Client: The target is the S23 ribosomal protein from the Parcubacteria group: MGNIKSFKELKVWQKAHQLAIKIYQITKDFPSEEKFGLTSQIRRAAVSVASNIVEGFRRYSNKASKNFYDISDGSLEELKYQLLLSVELGYIEQNIYNESLNLAEEISKMLHAWSKTQM

The starting nanobody, numbered sequentially like the target, is: QVKLQESGGGLVQPGGSLRLSCASSVPIFDFSVMGWYRQAPGKQRELVAGITSLGYTRYADSVKGRFTISRDDAKNTVFLQMNSLTTEDTAVYYCNAFKVIGFIITNYWGQGTQVTVSS

A model of the two together, with the target as the first chain:
């Protein structure tokens, strides 16, 4: 692995970006009454995962970086709950829930591994 | 331990109706979603209809307006009312239920009931 100069080279960010796009696609067909409810909240959580990885990557200290990675991880947990709620409300099917959850779990593992190398 | 038993299948003329029942050996309010899948010869199993513990329903496009899913929690039973049947509806119909334990979906399947629509 060469020198990493941009957050776009981070595998964890690439996966988080992929998840954010997937969430926007999934929620496109959510009921209109959720526009300012679950649709808005789940999209915000998905974007927060990726954006906090970007913030952590640009910090000068490992401690400052870890704080942002912790926020990103918290957003992932929030997103997992919102996905569970979505499948239980019938907004998404089981296969979509499983795919999205598996991606979120993969990101969580990669984020923990990346954060650990910054200590 | 969880057993799902389908009934109500059979032979019917095109344009006819059938009502399928799925009885559960355990309380159905414990499942996140219950529903019906079908598999025609040479085809993959496909979702027909689902109903959540909160009563939200979902239907395959091919059955919308013709089929109605419902639940009776007191009887631990889910029903599929199938109207305006066509030969394309010929399949084995499977009851499905799932619950989420620690974010992991666990599926339960019945043995299936044959529906045959022939002129």
């Amino acid at each position: 692995m060469g020198n990493i100069k941009s957050f776009k080279e981070l595998k964890v960010w690439q996966k988080a970006h992929q998840l954010a796009i997937k969430i926007y696609q999934i929620t496109k067909d959510f009921p209109s009454e959720e526009k300012f409810g679950l649709t808005s909240q789940i999209r915000r959580a998905a974007v927060s995962v990726a954006s906090n990885i970007v913030e952590g990557f640009r910090r000068y200290s490992n401690k400052a970086s870890k704080n942002f990675y912790d926020i990103s991880d918290g957003s992932l947990e929030e997103l997992k709950y919102q996905l569970l709620l979505s499948v239980e409300l019938g907004y998404i099917e089981q296969n979509i829930y499983n795919e999205s959850l598996n991606l979120a779990e993969e990101i969580s593992k990669m984020l923990h591994a990346w954060s650990k190398t910054q200590m | 331990q969880v057993k799902l038993q389908e009934s109500g299948g059979g032979l019917v003329q095109p344009g006819g109706s059938l009502r399928l029942s799925c009885a559960s050996s355990v309380p159905i309010f414990d499942f996140s979603v219950m529903g019906w899948y079908r598999q025609a010869p040479g085809k993959q199993r496909e979702l027909v209809a689902g109903i959540t513990s909160l009563g939200y329903t979902r239907y395959a496009d091919s059955v919308k307006g013709r089929f109605t899913i419902s639940r009776d929690d007191a009887k631990n039973t889910v029903f599929l009312q199938m109207n305006s049947l066509t030969t394309e509806d010929t399949a084995v119909y499977y009851c499905n239920a799932f619950k989420v334990i620690g974010f992991i979906i666990t599926n339960y399947w019945g043995q299936g009931t044959q529906v045959t629509v022939s002129s």

Consultant: Every structure and every verdict on binding here comes from computation, not from experiment.

Client: The first mutant is S32A/N107Q. The binder's Ser32, in CDR1, hydrogen-bonds to the target's Glu88, and its Asn107, in CDR3, to the target's Gln94. What happens?

Consultant: The pair is predicted to be damaging, and no reliable complex emerges. Alanine lacks the hydroxyl and glutamine carries its amide farther out, so either contact could suffer. The starting design remains the template for further mutations.

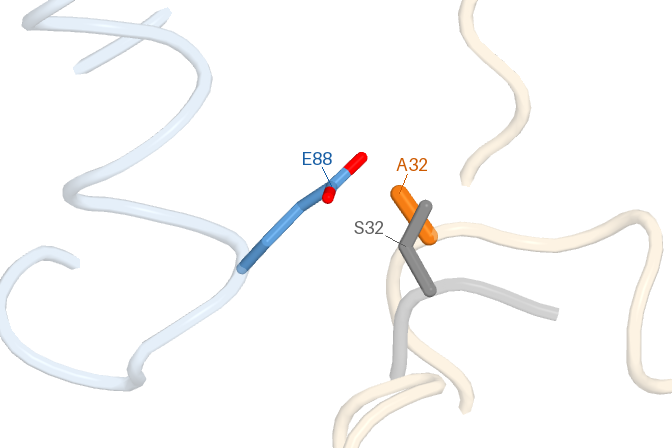
S32A beside the target's Glu88, with the old side chain gray, the new one orange and target residues blue. Only one of the repeated predictions is pictured each time, with dashes for its possible hydrogen bonds; a bond that most other predictions lack is treated as absent in the text.

Client: What about L54D/F103Y? The binder's Leu54, in CDR2, grazes the target's Leu89. Its Phe103, in CDR3, lies against Lys80, Leu84 and Leu101, with a backbone hydrogen bond to Tyr97.

Consultant: This mutant is predicted to be damaging, with its placement left uncertain. Both mutations bring polar groups toward hydrocarbon, which may be costly, but their effects cannot be separated.

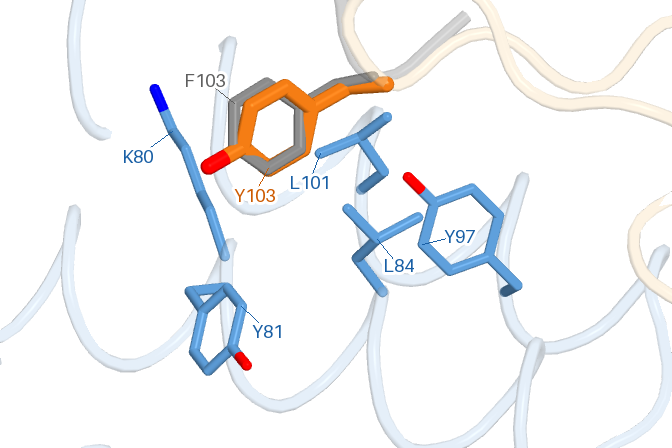
F103Y with the target's Lys80, Tyr81, Leu84, Tyr97 and Leu101.

Client: Suppose the serine bonded to the target's Glu88 changes alone, as S32T?

Consultant: That is predicted to be tolerated, about level with the template, which stays as it is. Thr32 still rests against Glu88 but makes no hydrogen bond, suggesting that a small side chain can serve here without one.

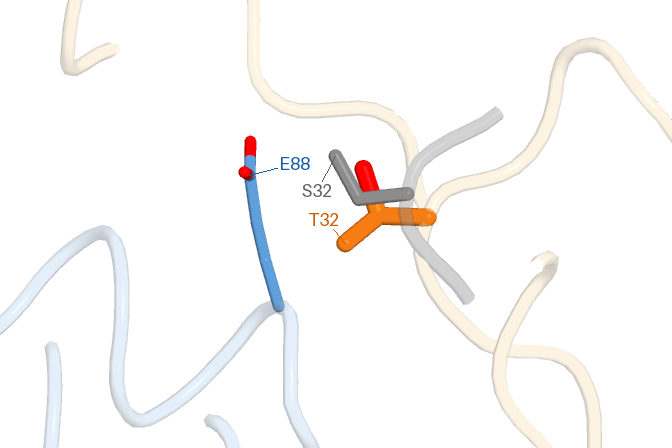
S32T next to the target's Glu88.

Client: Next is F98L, in CDR3, where the binder's Phe98 covers the target's Val87 and Gln94.

Consultant: Leucine there is predicted to be damaging, and the nanobody finds no convincing position. Leucine is hydrophobic too, so the ring's size and flat face probably matter for spanning those helical residues.

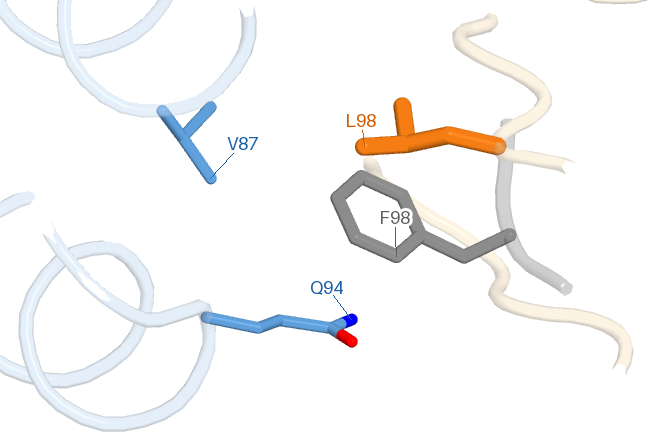
F98L with the target's Val87 and Gln94.

Client: How does N96L/F103H fare? The binder's Asn96, in CDR3, hydrogen-bonds to the target's Gln94, and Phe103 is the ring beside Lys80, Leu84 and Leu101.

Consultant: Together they are predicted to be damaging, leaving no trustworthy arrangement. Leucine cannot replace the amide's hydrogen bond, and histidine offers a smaller, more polar ring to the target's leucines. Either could be responsible.

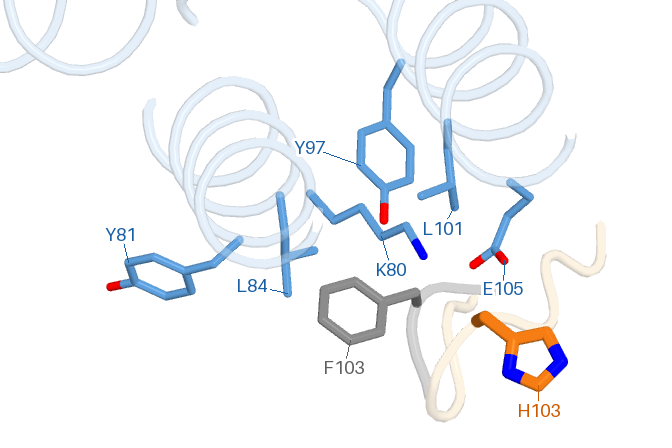
F103H among the target's Lys80, Tyr81, Leu84, Tyr97, Leu101 and Glu105.

Client: And N107D, at the binder's other asparagine bonded to Gln94?

Consultant: Although the shape hardly changes, it is predicted to be damaging, and the docking becomes unreliable. Aspartate cannot donate a side-chain hydrogen bond, and it adds negative charge near the target's Glu93. A neutral amide probably suits this spot better.

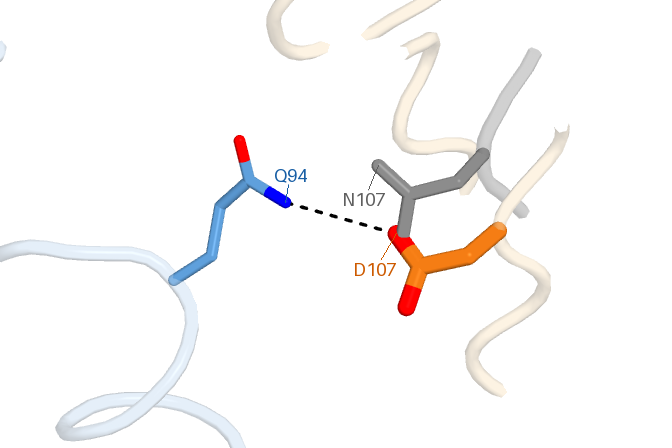
N107D beside the target's Gln94.

Client: N96E also replaces an asparagine that bonds to the target's Gln94. What is the verdict?

Consultant: Glutamate is predicted to be damaging, with no dependable complex to inspect. It is longer, charged and unable to donate a hydrogen bond, so it plausibly fits Gln94 less well than asparagine does.

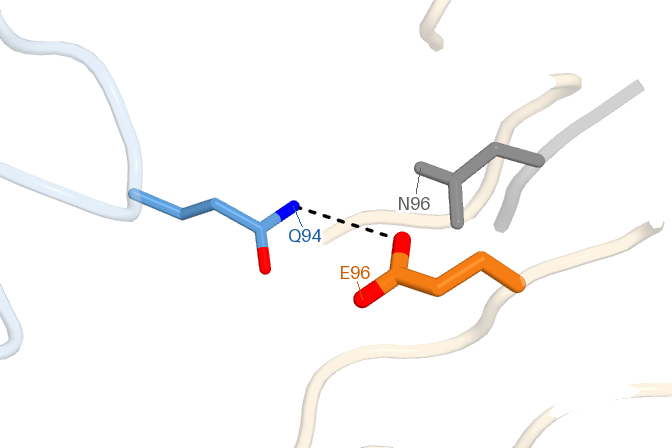
N96E beside the target's Gln94.

Client: Now take S32A/V33L, both in CDR1. Ser32 has its bond to the target's Glu88, while Val33 only brushes Val87.

Consultant: The combination is predicted to be damaging, and the binding mode is unresolved. Leucine may crowd the interface, or alanine may serve Glu88 poorly. Both mutants containing Ala32 carry another mutation, so neither settles its role.

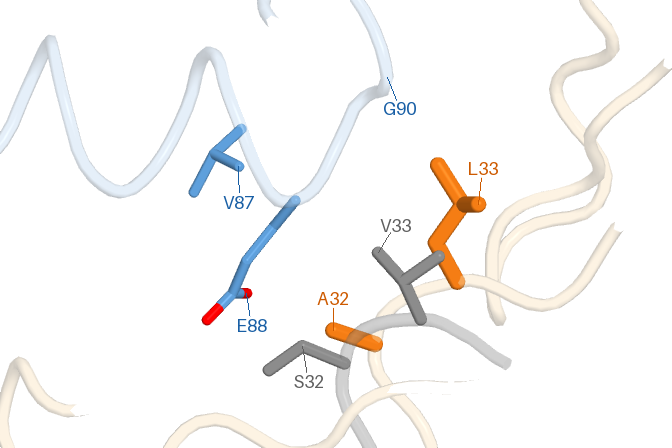
S32A/V33L with the target's Val87, Glu88 and Gly90.

Client: What does I105H do? The binder's Ile105, in CDR3, sits against the target's Gln94 and Tyr97.

Consultant: It is predicted to be damaging, and the proteins have no well-defined fit. A branched hydrocarbon likely nestles against Tyr97 better than a flat, polar imidazole. The template is still the starting design.

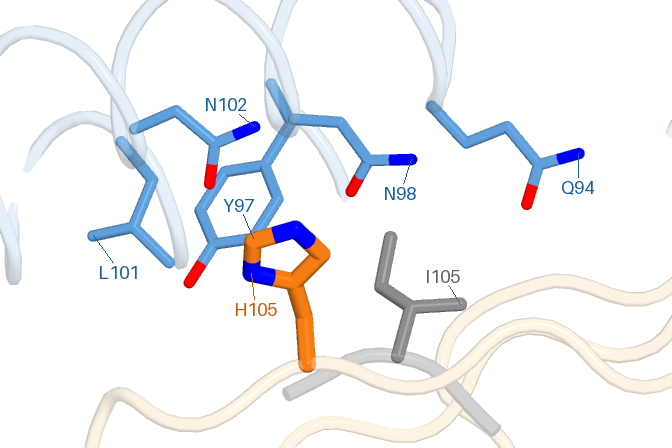
I105H with the target's Gln94, Tyr97, Asn98, Leu101 and Asn102.

Client: Consider D30I/T52S. The binder's Asp30, in CDR1, has no lasting target contact, and Thr52, in CDR2, just skims Glu88, Leu89 and Gly90.

Consultant: This pair is predicted to be strongly advantageous, and it becomes the template. Ser52 rests on Leu89 and hydrogen-bonds to its backbone, while the binder's Tyr56 now lies against the target's loop residues Pro31, Gly90 and Tyr91. Dropping threonine's methyl may let CDR2 settle closer. Ile30 makes no lasting contact, but it could shape CDR1 or help by removing a negative charge, so the credit stays with the pair.

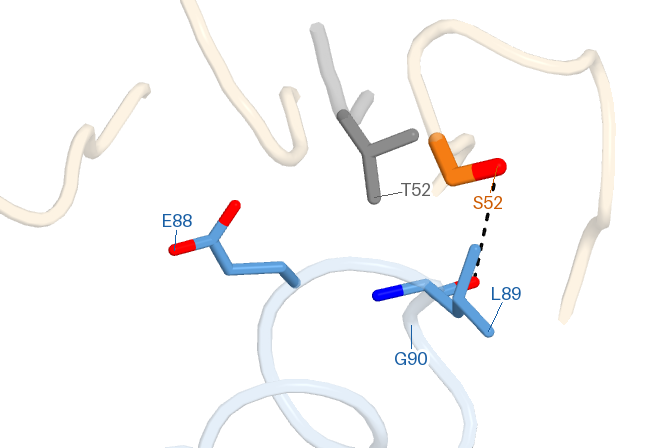
T52S with the target's Glu88, Leu89 and Gly90.

Client: On that template, what about F103L? Here Phe103 touches the target's Lys80 and Leu84 and keeps its backbone bond to Tyr97.

Consultant: The swap is predicted to be damaging. Leu103 preserves the backbone bond and touches Leu101, but it gives up Lys80 and Leu84. The larger ring seems needed to reach that helix.

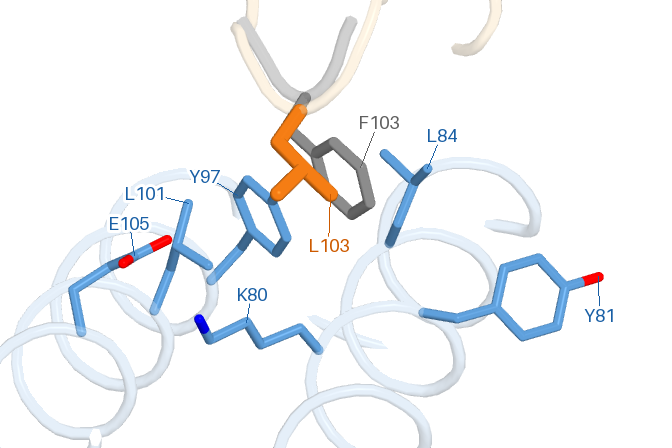
F103L among the target's Lys80, Tyr81, Leu84, Tyr97, Leu101 and Glu105.

Client: And N96L by itself, replacing the amide bonded to the target's Gln94?

Consultant: On its own, it is predicted to be damaging. Leu96 has no persistent contact, and the interface rearranges. The binder's framework Leu47 leaves Glu93, and its Tyr56 trades Pro31 and Gly90 for Leu89. Its Val33 meets Glu88 and its Arg58 bonds to the Gly90 backbone, evidently without compensating. Taken with N96E, this suggests that a short, neutral amide helps hold the nanobody in register.

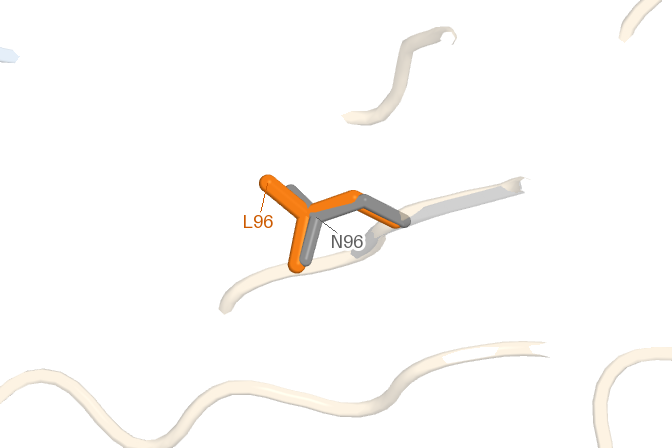
N96L, with the old binder laid onto the new pose and no target residue near enough to draw.

Client: Then comes T106I, in CDR3. The binder's Thr106 has no regular contact with the target.

Consultant: Isoleucine is predicted to be advantageous and joins the template. It has no regular contact either, so the interface does not explain the gain. It might steady the loop between the binder's Ile105 and Asn107, but that is conjecture.

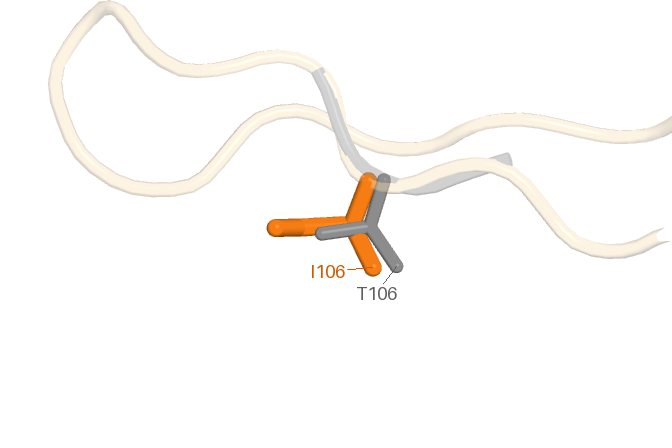
T106I, with no target residue close enough to draw.

Client: What of S32H, where serine still touches and hydrogen-bonds to the target's Glu88?

Consultant: Histidine is predicted to be damaging. It touches Glu88 without the hydrogen bond, and the binder's Arg58, in CDR2, loses its salt bridge to the target's Glu93. Threonine also lacks the hydrogen bond yet holds level, so the likelier problem is a bulky ring nudging the nanobody aside.

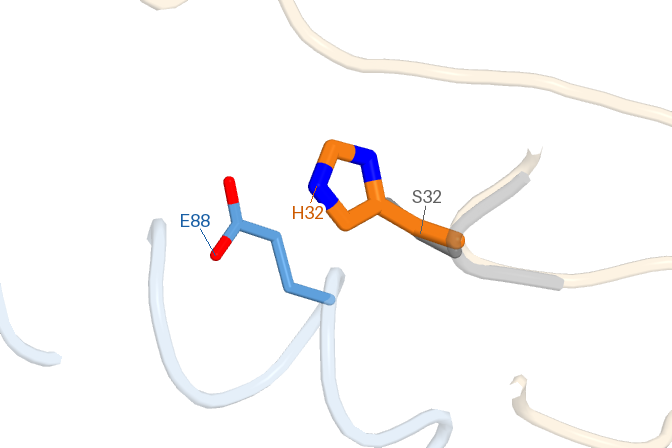
S32H next to the target's Glu88.

Client: How about I105R/N107T? Ile105 leans on the target's Gln94 and Tyr97, and Asn107 bonds to Gln94.

Consultant: That mutant is predicted to be severely damaging, with no credible docking. Arginine puts a long, charged chain in place of compact hydrocarbon, and threonine may be too short to reach Gln94. Both positions are sensitive when changed singly, but the blame here cannot be divided.

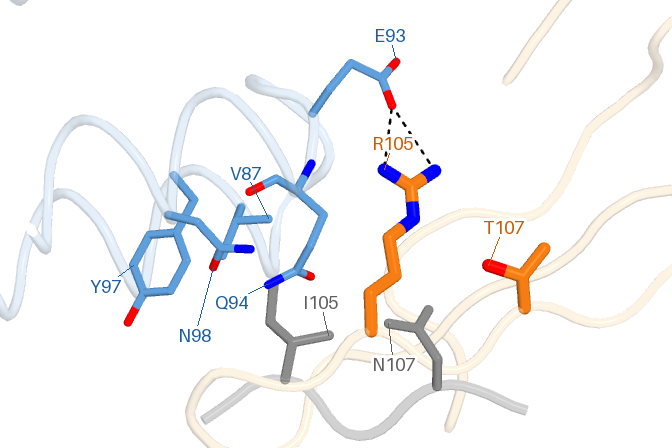
I105R/N107T with the target's Val87, Glu93, Gln94, Tyr97 and Asn98.

Client: What happens with G102D? The binder's Gly102, in CDR3, makes only glancing contact with the target's Leu84.

Consultant: Aspartate is predicted to be advantageous, and the template takes it on. Asp102 has no stable target contact, and the binder's Ser32 loses its hydrogen bond to Glu88, so the contacts do not account for the improvement. Replacing a flexible glycine may restrain the loop next to Phe103.

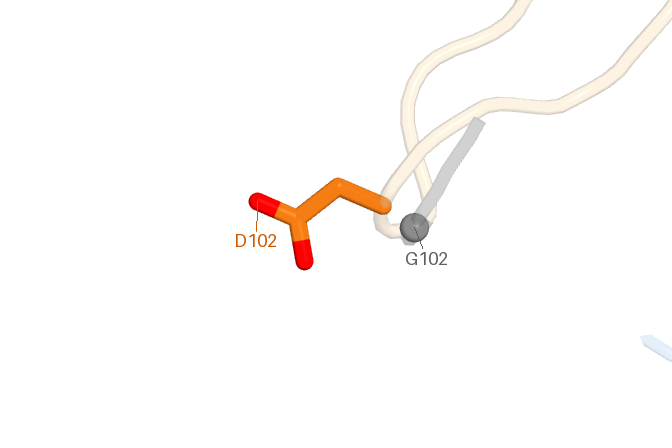
G102D, with no target residue within drawing range.

Client: Which design is best overall?

Consultant: The one carrying D30I/T52S/G102D/T106I, which has a confidently modelled interface and is predicted to bind far better than the start: QVKLQESGGGLVQPGGSLRLSCASSVPIFIFSVMGWYRQAPGKQRELVAGISSLGYTRYADSVKGRFTISRDDAKNTVFLQMNSLTTEDTAVYYCNAFKVIDFIIINYWGQGTQVTVSS

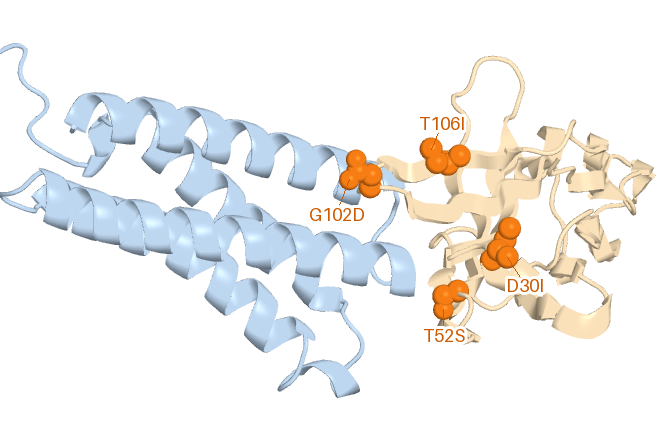
The final complex, with the target pale blue, the binder pale orange and side chains that differ from the start as orange spheres.

Client: So what does this target want from a binder?

Consultant: The predictions favor a CDR3 that lays hydrophobic side chains along the target's helices. That means Phe98 on Val87 and Gln94, Val100 on Leu84 and Glu88, Ile105 on Gln94 and Tyr97, and Phe103 on Lys80, Leu84 and Leu101, with its backbone bonded to Tyr97. They also favor short, neutral amides at binder positions 96 and 107, both hydrogen-bonded to Gln94.

In CDR2, the favored design has a small Ser52 at the Leu89 backbone, an aromatic Tyr56 over Pro31, Gly90 and Tyr91, and a positive Arg58 that pairs with Glu93 and bonds to the Tyr91 backbone. Binder position 32 does best with serine or threonine, and its hydrogen bond appears dispensable. Ile30, Asp102 and Ile106 are worth keeping despite lacking lasting contacts, though Ile30 is never assessed alone.

The predictions argue against shrinking either phenylalanine to leucine, putting acids at 96 or 107, placing leucine at 96, or using histidine at 32 or 105.